Side-chain swaps in a minibinder against MraZ

The target was the transcriptional regulator MraZ from a Microthrixaceae bacterium.

Target sequence: MDFWEYNEHNIDDKGRLVLPASFRSAFESGGLLTYHGRYLALFEYARWEAHLRTMRDSGNFSPQELRYLKSFVTEFTPDGQHRVTVPTRLRDRAGIDREVALIGMGDHVAVYARDVWKAFEEELDSGGDLADRLAEAL

Starting binder: SDEDIPGETPEERRRRQAKNLKSRIKILRFLAWQLRKALKAGAPAGEVKALIDLIIALLEYMPRFLKKVRASL

This is the structural model for those sequences.
Amino acid sequence: MDFWEYNEHNIDDKGRLVLPASFRSAFESGGLLTYHGRYLALFEYARWEAHLRTMRDSGNFSPQELRYLKSFVTEFTPDGQHRVTVPTRLRDRAGIDREVALIGMGDHVAVYARDVWKAFEEELDSGGDLADRLAEAL
Amino acid sequence: SDEDIPGETPEERRRRQAKNLKSRIKILRFLAWQLRKALKAGAPAGEVKALIDLIIALLEYMPRFLKKVRASL
């Protein structure tokens, strides 16, 4: 599935994140929760394998760094209410408490702390940007 | 999702398509913001290329979406 939707959600008291309806079919059989420095990501298995291959082939990561990044990879299967458990270890590293932004990135769903998204909006609110001009041209 | 929804009225479809367009514009703005920050910070070429590739992927997706919107009128 190609992910190109934006959603706002909350993580509940048990660390669970409800998948938006538009993303549910992609993850019915499970998926991978991964760490990317400033955000978490939801990947389909095949998409993660391709992403990992790109990282290996880039030459930008040592074998130790790749092992470290892979240590955060957590398999998930949504429950009967379409919820994904986000482990505390991953939430802490991404600065996520309760409020999140789910941002489609084509081959994955990025999970940001809502404050990161809010900071983006505040920095760009002072004037038009390229995205707004493209939307108006379309 | 851009897939047709069985039983959806024309008005419901237009509302969904407007929401999807709004989402994609927000995502494009976010990617552009990240790219601008990466360029100003002198980020590694690999990071800059990855952001550019995401922007290109979204821009290449947009004609397919817009053609579906146009065809539904």
């Amino acid at each position: 599935m190609d992910f190109w939707e934006y959603n706002e959600h909350n993580i509940d008291d048990k660390g669970r994140l409800v998948l938006p309806a538009s993303f549910r079919s992609a993850f019915e059989s499970g998926g991978l929760l991964t760490y990317h420095g400033r955000y978490l990501a939801l990947f389909e298995y095949a998409r993660w394998e391709a992403h990992l291959r790109t990282m290996r082939d880039s030459g930008n990561f040592s074998p130790q760094e790749l092992r470290y990044l892979k240590s955060f990879v957590t398999e998930f299967t949504p429950d009967g209410q379409h919820r994904v458990t986000v482990p505390t270890r991953l939430r802490d590293r991404a600065g996520i408490d309760r409020e999140v932004a789910l941002i489609g990135m084509g081959d994955h769903v990025a999970v940001y702390a809502r404050d990161v998204w809010k900071a983006f909006e505040e920095e760009l609110d002072s004037g038009g940007d390229l995205a707004d001009r493209l939307a108006e041209a379309l | 999702s851009d897939e047709d929804i069985p039983g959806e009225t024309p008005e419901e479809r237009r509302r969904r398509q407007a929401k999807n367009l709004k989402s994609r514009i927000k995502i494009l703005r976010f990617l552009a913001w990240q790219l601008r920050k990466a360029l100003k910070a002198g980020a590694p070429a690999g990071e800059v290329k990855a952001l550019i590739d995401l922007i290109i992927a979204l821009l290449e997706y947009m004609p397919r979406f817009l053609k579906k919107v146009r065809a539904s009128l």

All structures and binding outcomes described here came from computation, and none was measured.

Step 1 applied S23E/L58K to the starting design, and predicted affinity fell. Binder S23 had rested against target E5 and Y6, hydrogen bonding to the Y6 backbone, while binder L58 had touched target W4. The variant could not be placed reliably. An acid beside E5 or a charge in place of a hydrophobic contact could each have been responsible.

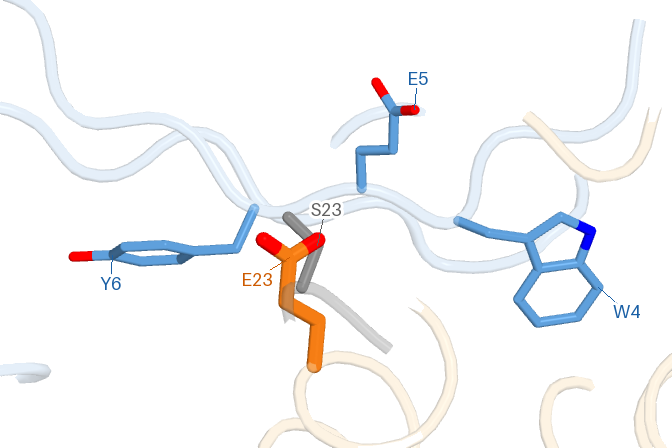
S23E is shown near target W4, E5 and Y6, with the old side chain gray, the new one orange and target residues blue. Throughout, dashed lines are the polar contacts of just the one model drawn; only those that persist from model to model count as bonds in the text.

Step 2, F30Q/Y61M, was predicted to bind far more weakly than the start. Binder F30 had occupied a hydrophobic patch formed by target I103, M105, Y112, W117 and F120, and binder Y61 had leaned on target W4. No dependable pose emerged. Polar glutamine probably suited that patch poorly, though the swaps were not separated.

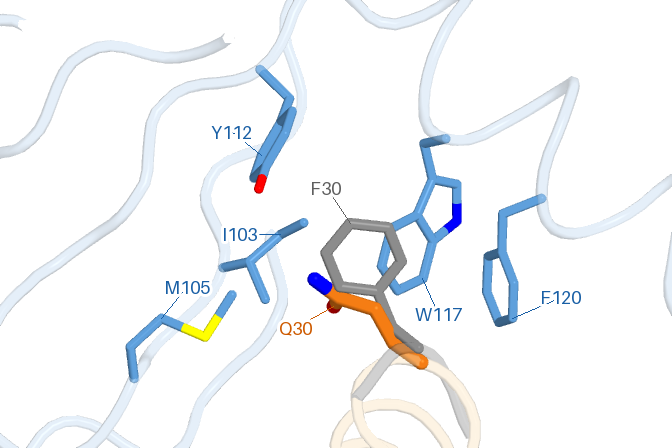
F30Q is laid onto the earlier pose, among target I103, M105, Y112, W117 and F120.

In step 3, L59M left predicted binding essentially unchanged. Neither side chain at this second-helix position made steady contact with the target. A salt bridge appeared between binder K37 and target E123 without evident benefit, and the swap was not kept.

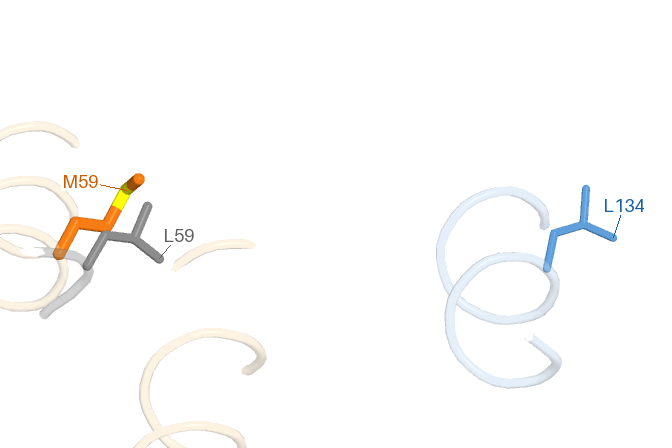
L59M is shown with target L134.

Step 4, L28K/A57H, scored below the start. Binder position 28 had no lasting contact either way, but where A57 had touched target W4, histidine met target D107. The binder shifted, gaining contacts through its K26 and W33 while its S23 and R24 lost hydrogen bonds to the target backbone. The bulkier histidine may have forced that move.

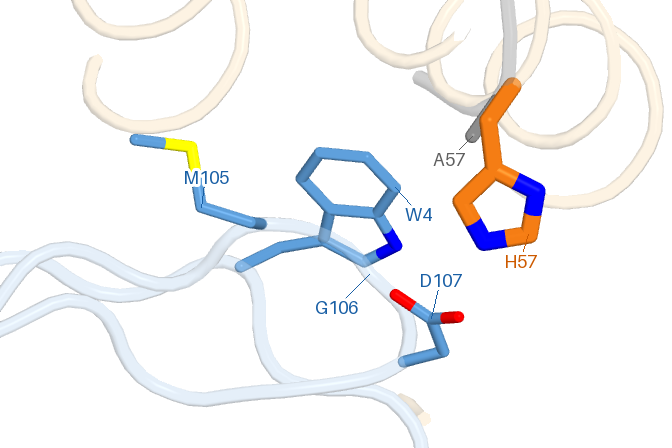
A57H is shown near target W4, M105, G106 and D107, with the old binder laid onto the new pose.

With F30L alone in step 5, predicted binding was reduced. Leucine still reached target I103, M105, W117 and F120, but no longer Y112. Hydrophobicity alone seemed insufficient, with the larger aromatic ring filling the patch better. The starting design remained the current lead.

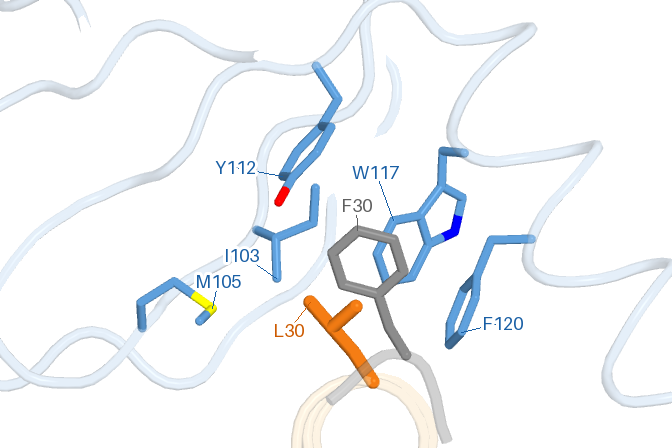
F30L is shown among target I103, M105, Y112, W117 and F120.

Step 6 introduced R29S/K49E, and predicted affinity rose. On the binder's first helix, serine kept the contact with target F120 but gave up arginine's salt bridges to target D129 and D132. Binder position 49 had no steady partner before or after, and binder W33 gained contact with target A119. These contacts did not readily explain the gain, although they suggested the bridges were dispensable. Both swaps were carried forward.

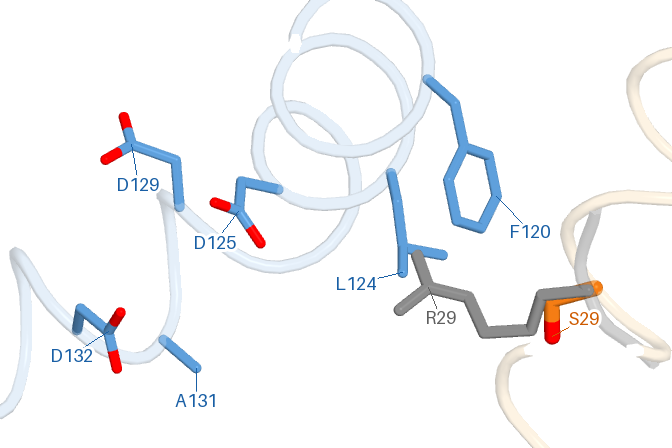
R29S is shown with target F120, L124, D129 and D132.

Step 7, W33H, was expected to hurt binding relative to the new lead. Histidine preserved the contacts with target F120 and E123, including the hydrogen bond to E123, but lost A119. Binder Q34 also lost its hydrogen bond to target Y112. Tryptophan's broad ring apparently offered more than a hydrogen bond donor, and it stayed.

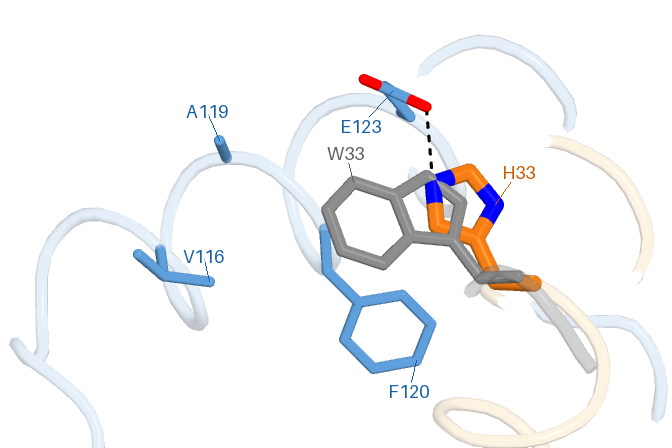
W33H is shown beside target V116, A119, F120 and E123.

N20Y, in step 8, improved predicted binding. Binder N20 had only grazed target E5, whereas tyrosine lay against target W4 and hydrogen bonded to target D2, plausibly because it combines a ring with a polar tip. The pose shifted, bringing binder K19 and S23 onto W4 and K19 into a salt bridge with E5, at the cost of hydrogen bonds from binder S1, S23 and R24. This variant became the current lead.

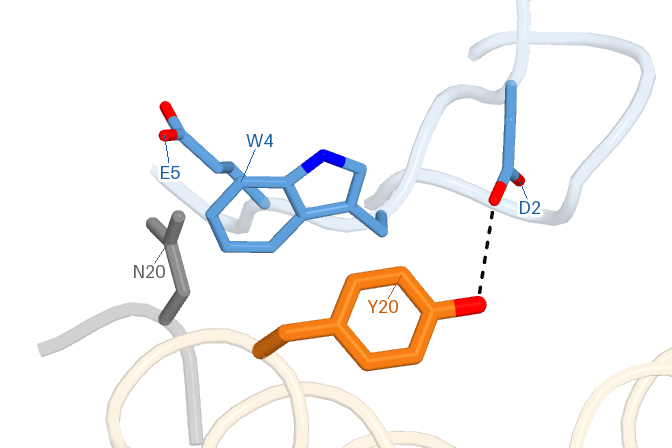
N20Y is shown with target D2, W4 and E5.

Step 9 combined Y20R/Q34Y, and predicted affinity fell sharply. The swaps removed the tyrosine that had engaged target D2 and W4 and the glutamine that had hydrogen bonded to target Y112. Without a trustworthy pose, loss of the first ring and crowding by the new one both remained possible causes.

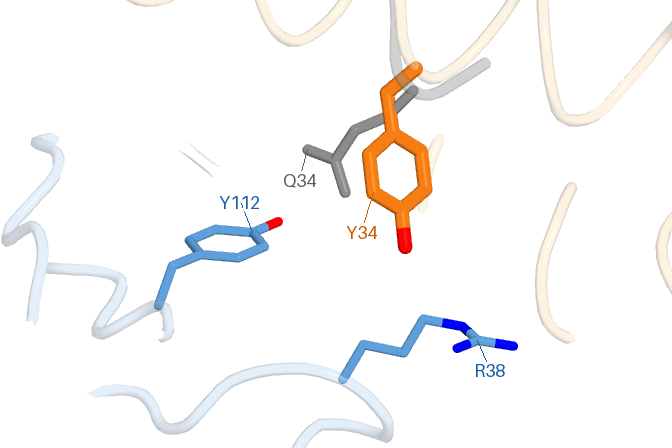
Q34Y is laid onto the earlier pose, near target R38 and Y112.

Step 10, K19N/K26T, scored far below the current lead. Binder N19 kept neither lysine's contact with target W4 nor its salt bridge to E5. Binder T26 still touched target Y6 and W117 but lost F120 and the bridge to E121. Other binder residues settled onto W4, while binder Y20 lost its hydrogen bond. The length and charge of either lysine, or both, probably mattered.

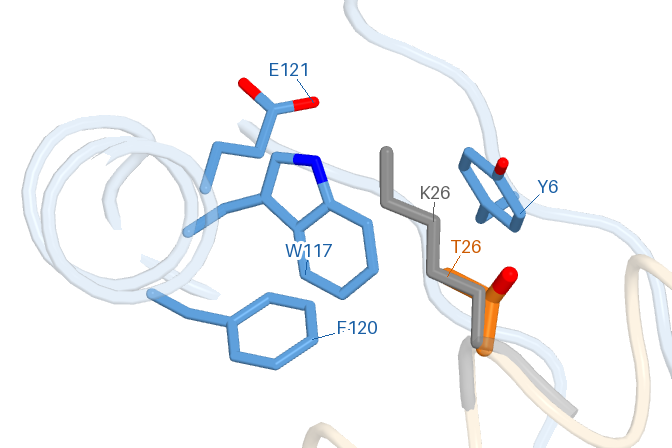
K26T is shown with target Y6, W117, F120 and E121.

In step 11, L31E/E49Q greatly reduced predicted binding. In the current lead, binder L31 lay against target M105 and binder E49 hydrogen bonded to target N60. The variant's placement was uncertain. A carboxylate against methionine was a likely liability, but neutralizing position 49 could also have contributed.

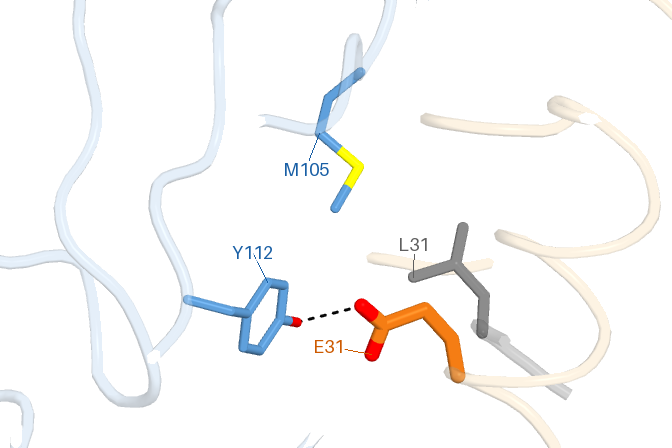
L31E is shown near target M105 and Y112.

The K19N/E47Q variant of step 12 was predicted to bind much more weakly. Each swap removed a charge that had formed a salt bridge, binder K19 with target E5 and binder E47 with target R38. Lost charge pairing was a reasonable explanation, though there was no reliable pose to confirm it.

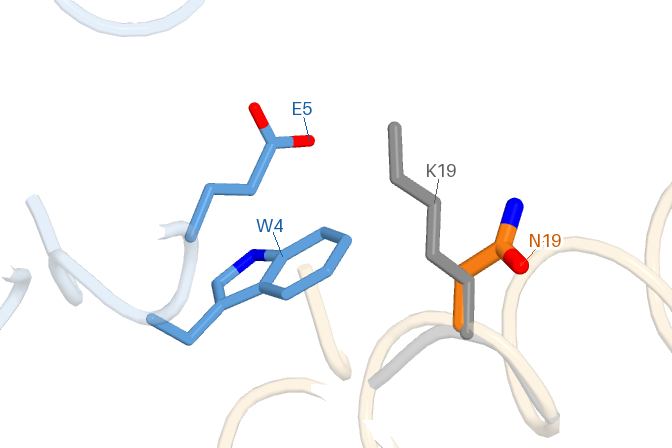
K19N is laid onto the earlier pose, beside target W4 and E5.

Step 13 tried K19R/E47D, and predicted affinity fell. Although both charges were preserved, binder R19 found no stable partner, binder D47 only brushed target R38, and binder Y20 lost its hydrogen bond to target D2. Side-chain length and shape therefore seemed to matter at one or both sites.

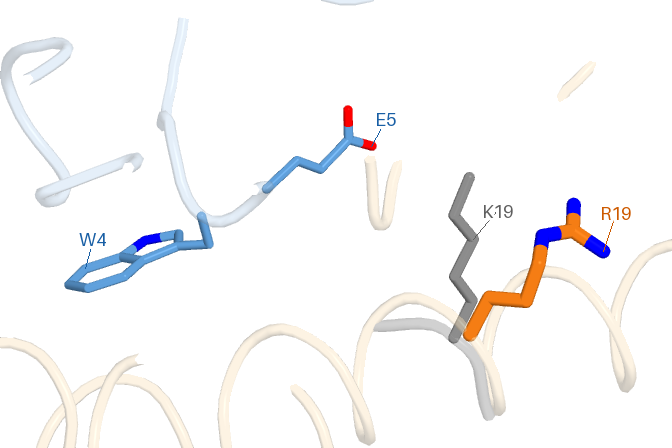
K19R is shown with target W4 and E5.

Step 14, D2A/R36W, was expected to hurt binding badly. The binder's own D2, in a loop, had scarcely touched the target's D2, whereas binder R36 had formed a salt bridge with target E123. Losing that bridge seemed the likelier cause, but the swaps came together and gave no convincing pose. The step 8 design remained the current lead.

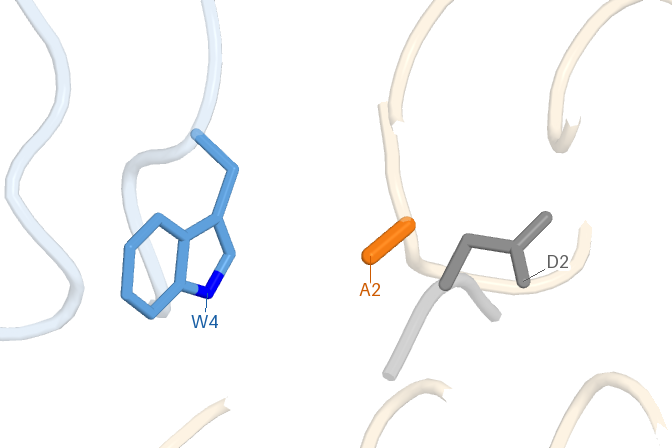
Binder D2A is shown with target W4.

With L31I/L54Q in step 15, the design was predicted to bind more tightly. Isoleucine maintained the contact with target M105. On the second helix, binder L54 had only skimmed target Y39 and H108, while glutamine hydrogen bonded to Y39 and lay against M105. Binder S23 gained a hydrogen bond to the target W4 backbone, and binder R24 and I27 gained contacts with target W4 and G104, respectively. Glutamine may have suited this partly polar site better, but neither swap was tested alone. Both were kept.

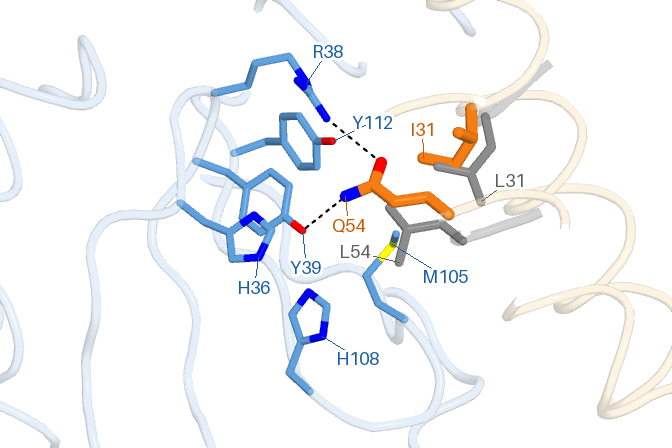
L54Q and L31I are shown with target H36, R38, Y39, M105, H108 and Y112.

Step 16, Y20V, scored far below that new lead. Valine made no steady contact where tyrosine had engaged target D2 and W4. Binder K19 also let go of target W4 and E5, and binder S23 lost its hydrogen bond, although binder I27 picked up W4 and E5. Tyrosine appeared to hold this local arrangement together, and it was retained.

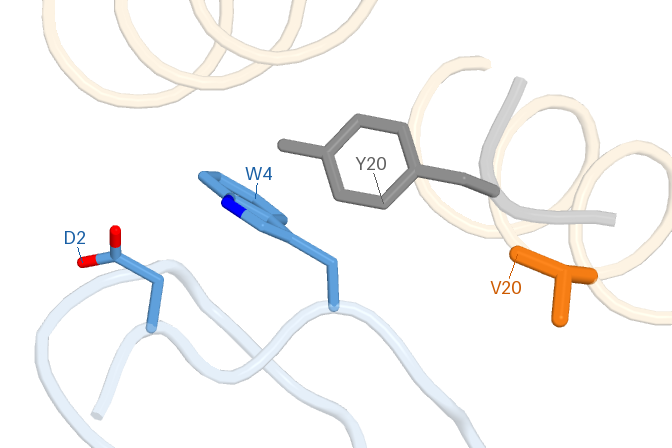
Y20V is shown beside target D2 and W4.

The best design overall came from step 15 and carried N20Y/R29S/L31I/K49E/L54Q. Its predicted binding was far better than that of the start, and its interface was modelled with confidence.

Final binder: SDEDIPGETPEERRRRQAKYLKSRIKILSFIAWQLRKALKAGAPAGEVEALIDQIIALLEYMPRFLKKVRASL

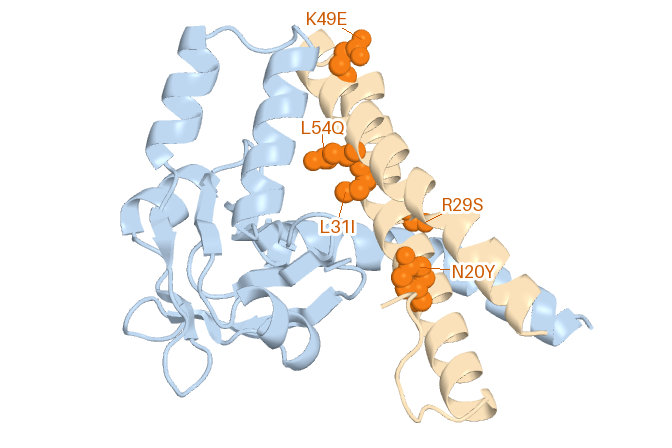
The whole final complex is shown with the target pale blue, the binder pale orange and side chains that differ from the start as orange spheres.

Against MraZ, the predictions favored a binder whose first helix presented three aromatic residues: Y20 for target D2 and W4, F30 for the hydrophobic patch around target I103, Y112, W117 and F120, and W33 for target A119, F120 and E123. These had the clearest support, since a smaller side chain at each, tested alone, lowered predicted affinity.

Paired swaps suggested more tentatively that binder K19, K26 and R36 should stay long and positive, facing target E5, E121 and E123. They also favored an aliphatic residue at binder position 31 against target M105, glutamines at 34 and 54 for target Y112 and Y39, small residues at 23 and 57, and glutamate at 47, while serine sufficed at 29. The predictions argued against shrinking the aromatics, putting polar or charged groups at binder positions 30 and 31, and assuming that a side chain of the same charge would preserve a salt bridge.